# Mutating a minibinder against a GyrI-like protein

A histidine on a helix, with acidic residues nearby, marks the site on this target, a GyrI-like domain-containing protein from Sporosarcina. All structures and binding outcomes here are computed predictions, with no experimental measurements behind them.

Target sequence: MEPIQLREMEKIRVIGFTVTDSLRNIIEKGFVRDMHNTIKDRMSELESRTGNGVYLIQIYPTDEAFTPDLPYENIVGVGVSNDQHIPEGMMEYTIPAGRYAHFLHQGPESNIHQTYDGITEWLRNQYCDPSREIDIEYWDDRYKGESEDSEIDLYVPLRK

Starting binder, 87 residues: MTPLEQAYELFDDAREEYRNAGIETAEEMREMIERFEEVQAEASELLDEAAGEPDVISGFVRLKFGIANFIQFLEDRLEELEEEERR

The two are predicted to dock like this:
Amino acid sequence: MEPIQLREMEKIRVIGFTVTDSLRNIIEKGFVRDMHNTIKDRMSELESRTGNGVYLIQIYPTDEAFTPDLPYENIVGVGVSNDQHIPEGMMEYTIPAGRYAHFLHQGPESNIHQTYDGITEWLRNQYCDPSREIDIEYWDDRYKGESEDSEIDLYVPLRK
Amino acid sequence: MTPLEQAYELFDDAREEYRNAGIETAEEMREMIERFEEVQAEASELLDEAAGEPDVISGFVRLKFGIANFIQFLEDRLEELEEEERR
């Protein structure tokens, strides 16, 4: 699999919700799904949005081996300009400026792991080590569930 | 085959069964959901074996979300079938 673009990106301010918990708990309790639904219900409170899509940002610990019981940070939010005030109960996170590989997942959402395998293989070919500290997804009106026409943007940081 | 690849194949095979099943009743859907719950348990064991390998973290995360989300999709469909059968 090849990225559709390699690009230098400016920082992106994201406002939304966060949870730090294990993968096992996040799946069992539906935390990410609930945050996604909540941000969509409250999106009108963010008048300075830079787009209509929702970011999912996953930040992995760098000093421990990942396990299903190791807590890691999950952020669901929308991109905003710098002048956006943070609504009650929300938080902000800034996606770092830097170089990113932009991949496109096409097809059913339930196939997304195949796209991530392609990303891992591409990174291995570029750097011999596919590890990274962050995964970024962007979900907008191109997302169509299990349709072959569904699209989700994926961004992974490139090494310096 | 790696544990992650085995887990992927379990999920792919179950989804192929779903696509071919022609489910028409709530009971058939409950049986299909049980099928995927078994896939979820087996995949969780395989992914535990793969845990600690940095290059599988994203695939590992995405597969567990994918299975859980697909089960939720089936549960939503089950509720629709149950409502139809209540009449």

Each design mutates the current lead, the best binder so far.

## Lysine in place of Arg15

Does this variant bind more tightly than the starting binder?

Prediction: Yes, more tightly, and it becomes the current lead. On binder helix 1, lysine keeps arginine's hydrogen bonds to target Ser110 and Asn111, so the contacts leave the gain unexplained.

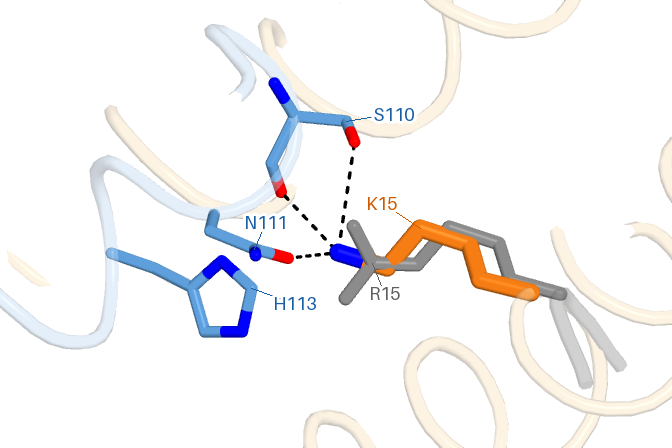
Lysine (orange) in place of Arg15 (gray), with target Ser110, Asn111 and His113 (blue). Each close-up shows one of several predicted models, with close polar atoms joined by dashes; some don't hold up in repeat predictions, and the text doesn't count them.

## Isoleucine in place of Phe65

Is this variant worse at binding than the current lead?

Prediction: Yes, far worse. Phe65, on binder helix 3, nestles among target Leu23, Ile26, Ile27 and Val32. Isoleucine yields no reliable complex, perhaps because it covers this hydrophobic patch poorly.

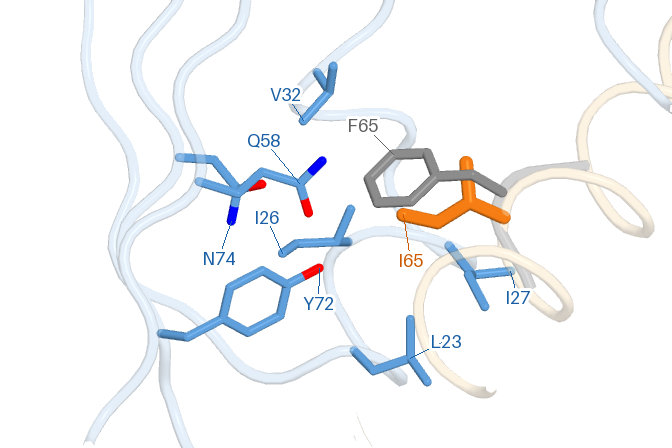
Isoleucine in place of Phe65, with target Leu23, Ile26, Ile27 and Val32.

## Leucine in place of Phe65

True or false: leucine here would favor binding.

Prediction: False; it would strongly disfavor binding. Leucine suits helices better than isoleucine, yet the binder again cannot be placed reliably. The patch probably needs phenylalanine's large, flat ring.

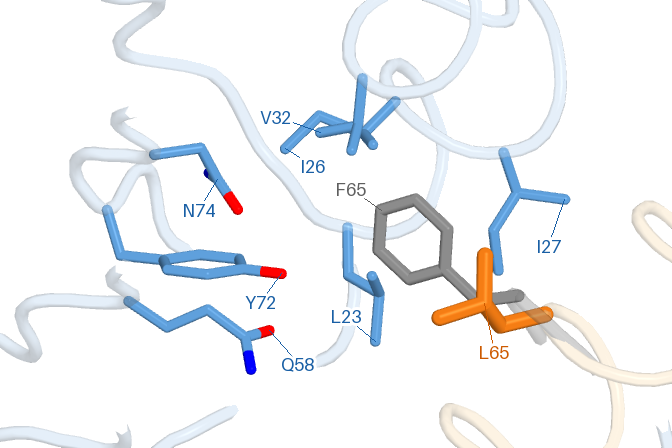
Leucine in place of Phe65, with target Leu23, Ile26, Ile27 and Val32.

## Tryptophan in place of Arg62

Does this mutation reduce affinity?

Prediction: Yes, sharply. From helix 3, Arg62 forms salt bridges with target Asp135 and Glu137 and hydrogen bonds with Gln58 and Tyr60. Tryptophan leaves the docking uncertain, plausibly because a bulky, neutral ring cannot satisfy those acids.

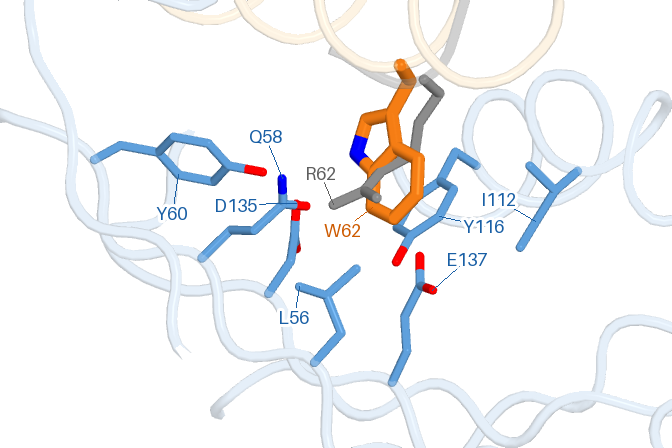
Tryptophan in place of Arg62, overlaid on the earlier pose, with target Asp135 and Glu137.

## Glutamine in place of Asp55

Is it true that this mutation would leave binding unaffected?

Prediction: No, binding would drop steeply. This loop residue loses its salt bridge to target Arg124, staying against Pro130 and adding Ser131. Contacts elsewhere change too, so the lost bridge may not be the cause.

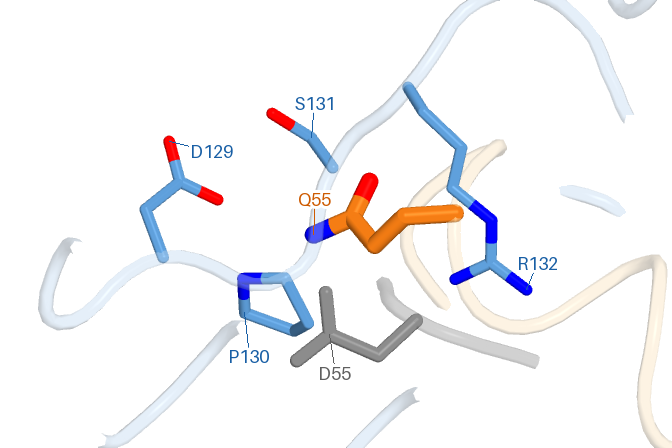
Glutamine in place of Asp55, with the old binder overlaid on the new pose beside target Pro130 and Ser131.

## Lysine in place of Phe73

Does this variant bind more tightly than the current lead?

Prediction: No; binding is much weaker. Phe73, on helix 3, rests against target Glu146. Although lysine might seem suited to an acid, no dependable complex emerges, and that contact does not explain why.

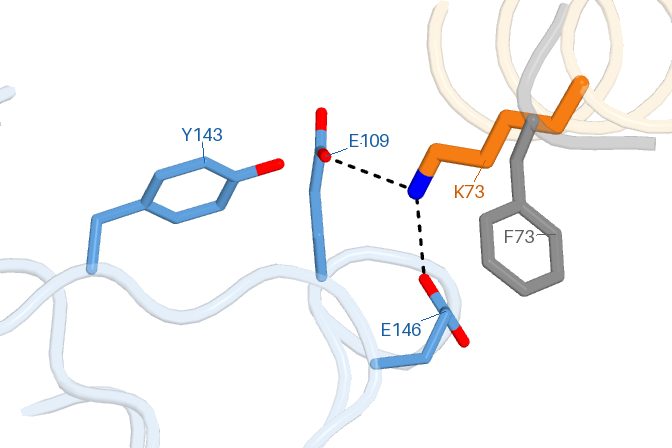
Lysine in place of Phe73, with target Glu109, Tyr143 and Glu146.

## Tyrosine in place of Asn69

Is this variant a worse binder than the current lead?

Prediction: Yes, much worse. Asn69, on helix 3, hydrogen-bonds to target Glu109. With tyrosine the binder's placement is unresolved; the side chain may be too long for this spot.

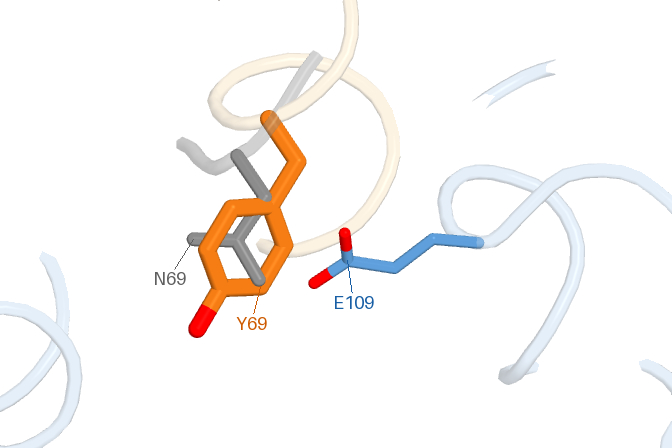
Tyrosine in place of Asn69, with target Glu109.

## Leucine in place of Val61

True or false: this mutation would favor binding.

Prediction: False; it would greatly disfavor binding. This helix 3 residue trades target Phe66 for Leu23, and the binder shifts, pulling its Phe11 off target His113. The extra bulk seems to unseat it.

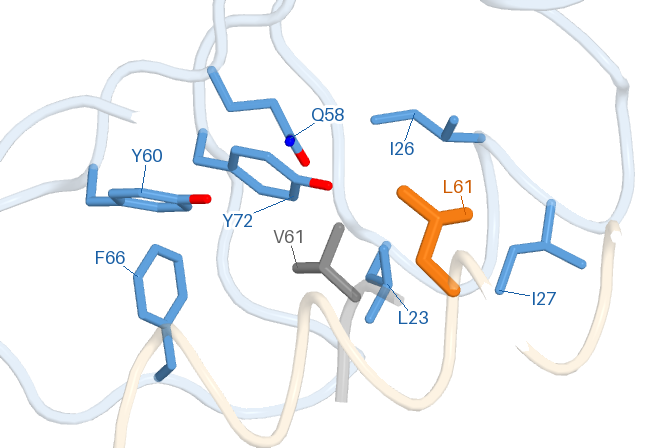
Leucine in place of Val61, with target Leu23 and Phe66.

## Tyrosine in place of Phe60, phenylalanine in place of Leu63

Do these mutations reduce affinity?

Prediction: No, they raise it, and both are kept. On helix 3, binder Tyr60 retains target Phe66 and adds Leu23 and Pro68. Binder Phe63 meets target His113, where leucine had no stable partner. Broader packing probably helps, though neither mutation can be credited alone.

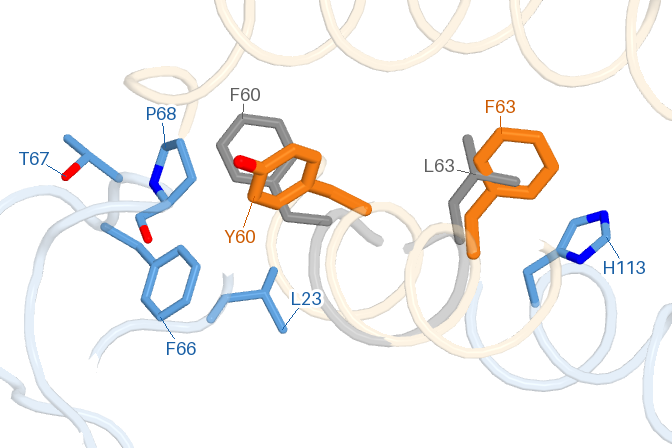
Tyrosine in place of Phe60 and phenylalanine in place of Leu63, with target Leu23, Phe66, Pro68 and His113.

## Methionine in place of Ile57, aspartate in place of Ala68

Is it true that this pair would leave binding unaffected?

Prediction: Yes, essentially unaffected, so neither is kept. On helix 3, methionine touches target Tyr60 and Phe66 as isoleucine does. Alanine only grazes target Ile27; aspartate lies against it and forms a salt bridge with target Arg33, without net benefit.

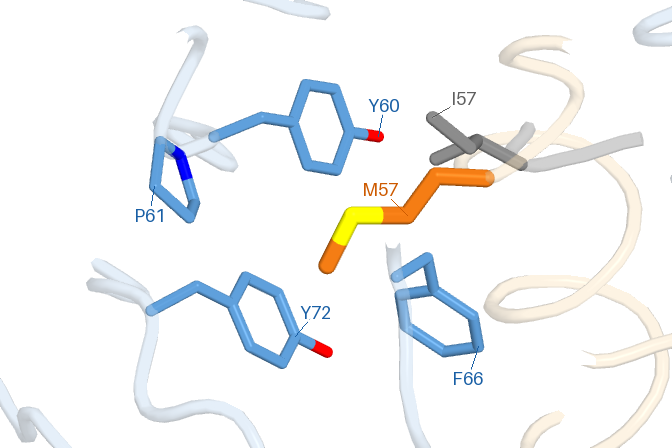
Methionine in place of Ile57, with target Tyr60 and Phe66.

## Serine in place of Val56

Does this variant bind more tightly than the current lead?

Prediction: Yes, more tightly, and it takes the lead. Valine in this loop makes no lasting target contact. Serine hydrogen-bonds to target Asp117 and Thr120, likely anchoring the loop to that polar surface.

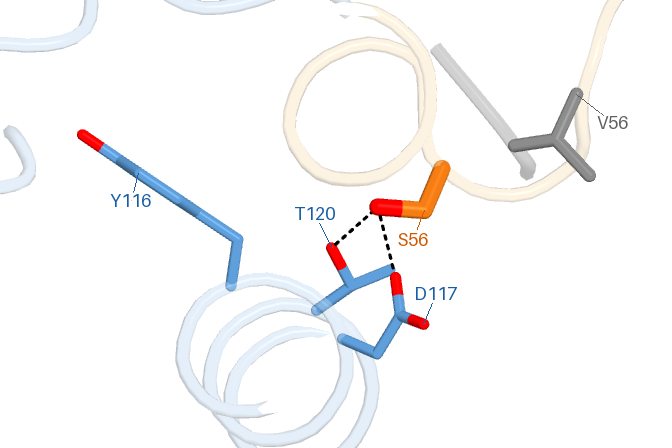
Serine in place of Val56, with target Asp117 and Thr120.

## Aspartate in place of Phe73

Is this variant worse at binding than the current lead?

Prediction: No, they're comparable, and Phe73 stays. Aspartate exchanges packing against target Glu146 for a salt bridge to Arg33, while approaching the like-charged Glu109. These effects may cancel, and repulsion from target Arg33 could explain lysine's earlier result.

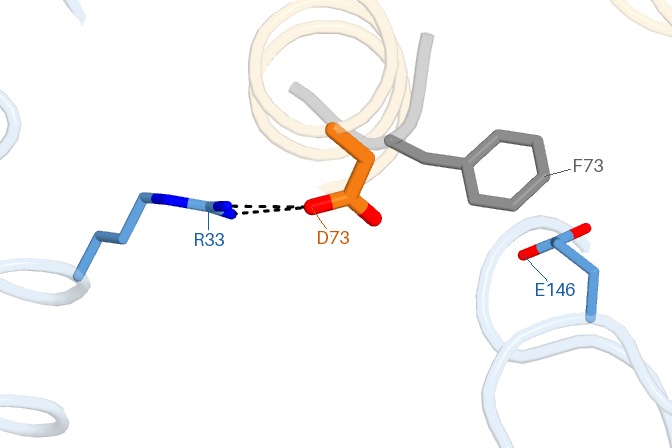
Aspartate in place of Phe73, with target Arg33 and Glu146.

## Leucine in place of Ser56, valine in place of Ser58

True or false: this pair would favor binding.

Prediction: False; it would heavily disfavor binding. Leucine loses the hydrogen bonds to target Asp117 and Thr120. Valine, on helix 3, touches target Tyr60, Tyr116 and Arg132 but forfeits the bond to Asp135. Either missing hydroxyl could be responsible.

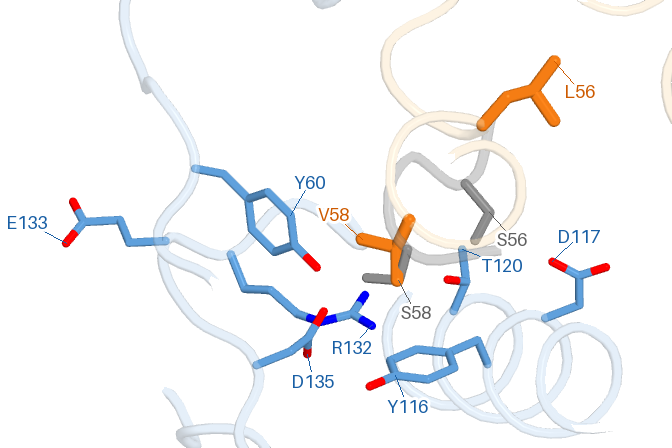
Leucine in place of Ser56 and valine in place of Ser58, with target Asp117, Thr120 and Asp135.

## Glutamine in place of Tyr8

Does this mutation reduce affinity?

Prediction: Yes, it does. On helix 1, glutamine still touches target His113 but loses tyrosine's packing and hydrogen bond with Asp117, probably for lack of reach.

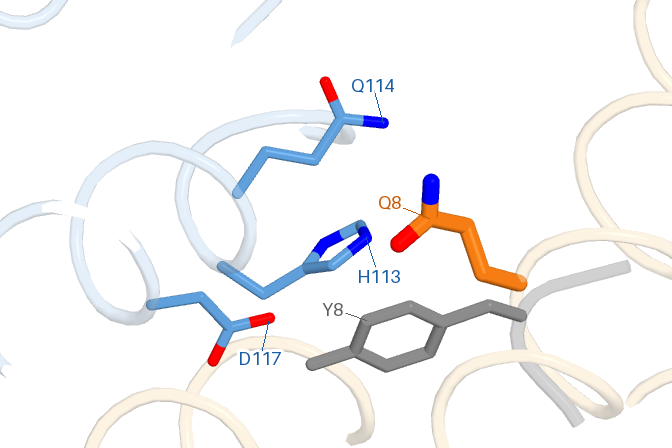
Glutamine in place of Tyr8, with target His113 and Asp117.

## Proline in place of Lys15, tryptophan in place of Ala68

Is it true that these mutations would leave binding unaffected?

Prediction: Yes, about unchanged, and the current lead stands. Proline gives up hydrogen bonds to target Ser110 and Asn111 and meets Pro108, while tryptophan leans more fully on target Ile27. New hydrogen bonds from binder Asp12 to target Asn111, His113 and Gln114 may help compensate.

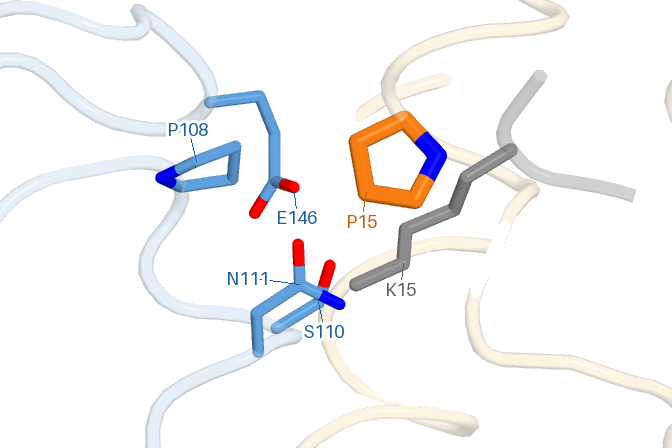
Proline in place of Lys15, with the old binder overlaid on the new pose beside target Pro108, Ser110 and Asn111.

## Leucine in place of Phe63, alanine in place of Phe73

Does this variant bind more tightly than the current lead?

Prediction: No; binding is far weaker. The rings contacting target His113 and Glu146 both go, and no convincing complex remains. Earlier leads tolerate Leu63, which casts suspicion on alanine or the combination.

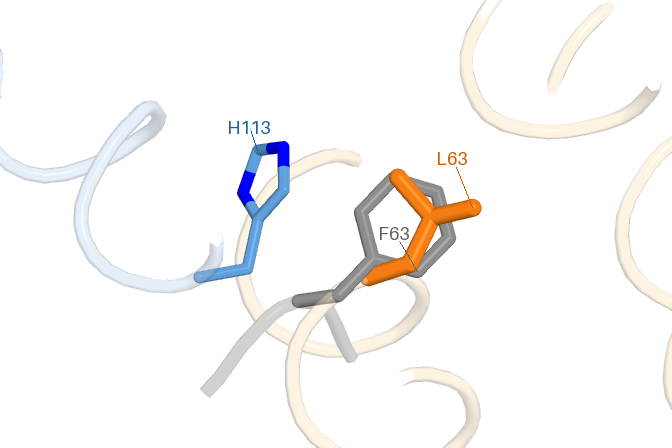
Leucine in place of Phe63, with target His113.

## Histidine in place of Asn69

Is this variant worse at binding than the current lead?

Prediction: No, it's better, and histidine is kept. It preserves the hydrogen bond to target Glu109, adds one to Glu146, and sits against Glu109 and Ser110. Its compact polar ring apparently fits where tyrosine's does not. Binder Asp55 loses its salt bridge, suggesting that bridge is dispensable.

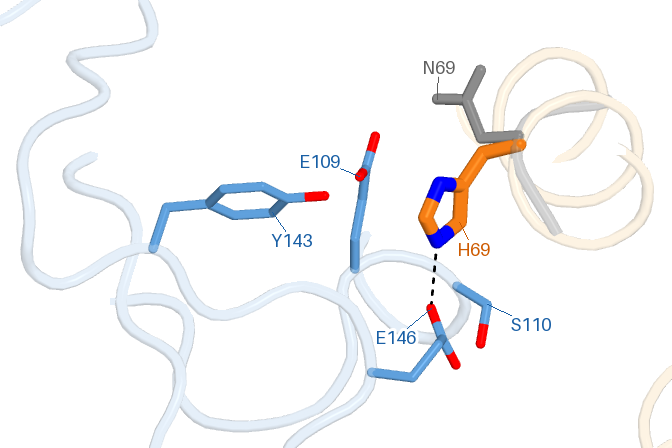
Histidine in place of Asn69, with target Glu109, Ser110 and Glu146.

## What does this target want?

That last design is the best overall, predicted to bind far better than the start. It carries forward Lys15, Ser56, Tyr60, Phe63 and His69.

Final binder: MTPLEQAYELFDDAKEEYRNAGIETAEEMREMIERFEEVQAEASELLDEAAGEPDSISGYVRFKFGIAHFIQFLEDRLEELEEEERR

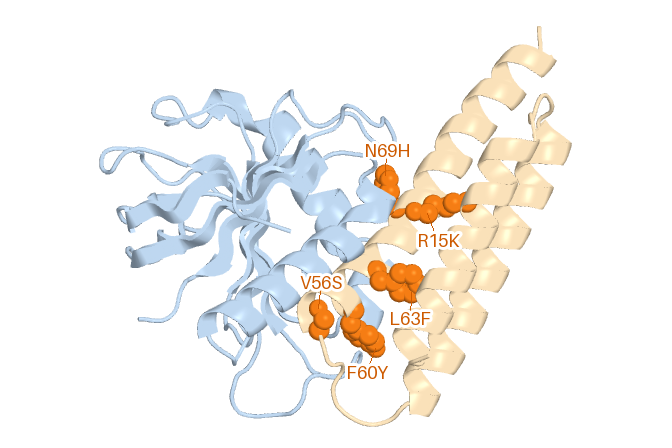
The final complex, with the target pale blue, the binder pale orange and mutated side chains as orange spheres.

The predictions favor an interface built around binder helix 3. Against the target's hydrophobic surface, they prefer phenylalanine at binder position 65 and compact valine at 61, with the aromatic pair Tyr60 and Phe63 extending the packing. Toward the target's acids, they favor positively charged Arg62 and hydrogen-bond donors: Tyr8, Ser56, His69 and probably Ser58. Lysine is preferred to arginine at 15, and position 73 accepts phenylalanine or aspartate.

They disfavor branched aliphatic residues at 65, leucine at 61, tryptophan at 62, tyrosine at 69, lysine at 73 and glutamine at 8 or 55. They also argue against making both 56 and 58 hydrophobic, or removing the rings at 63 and 73 together.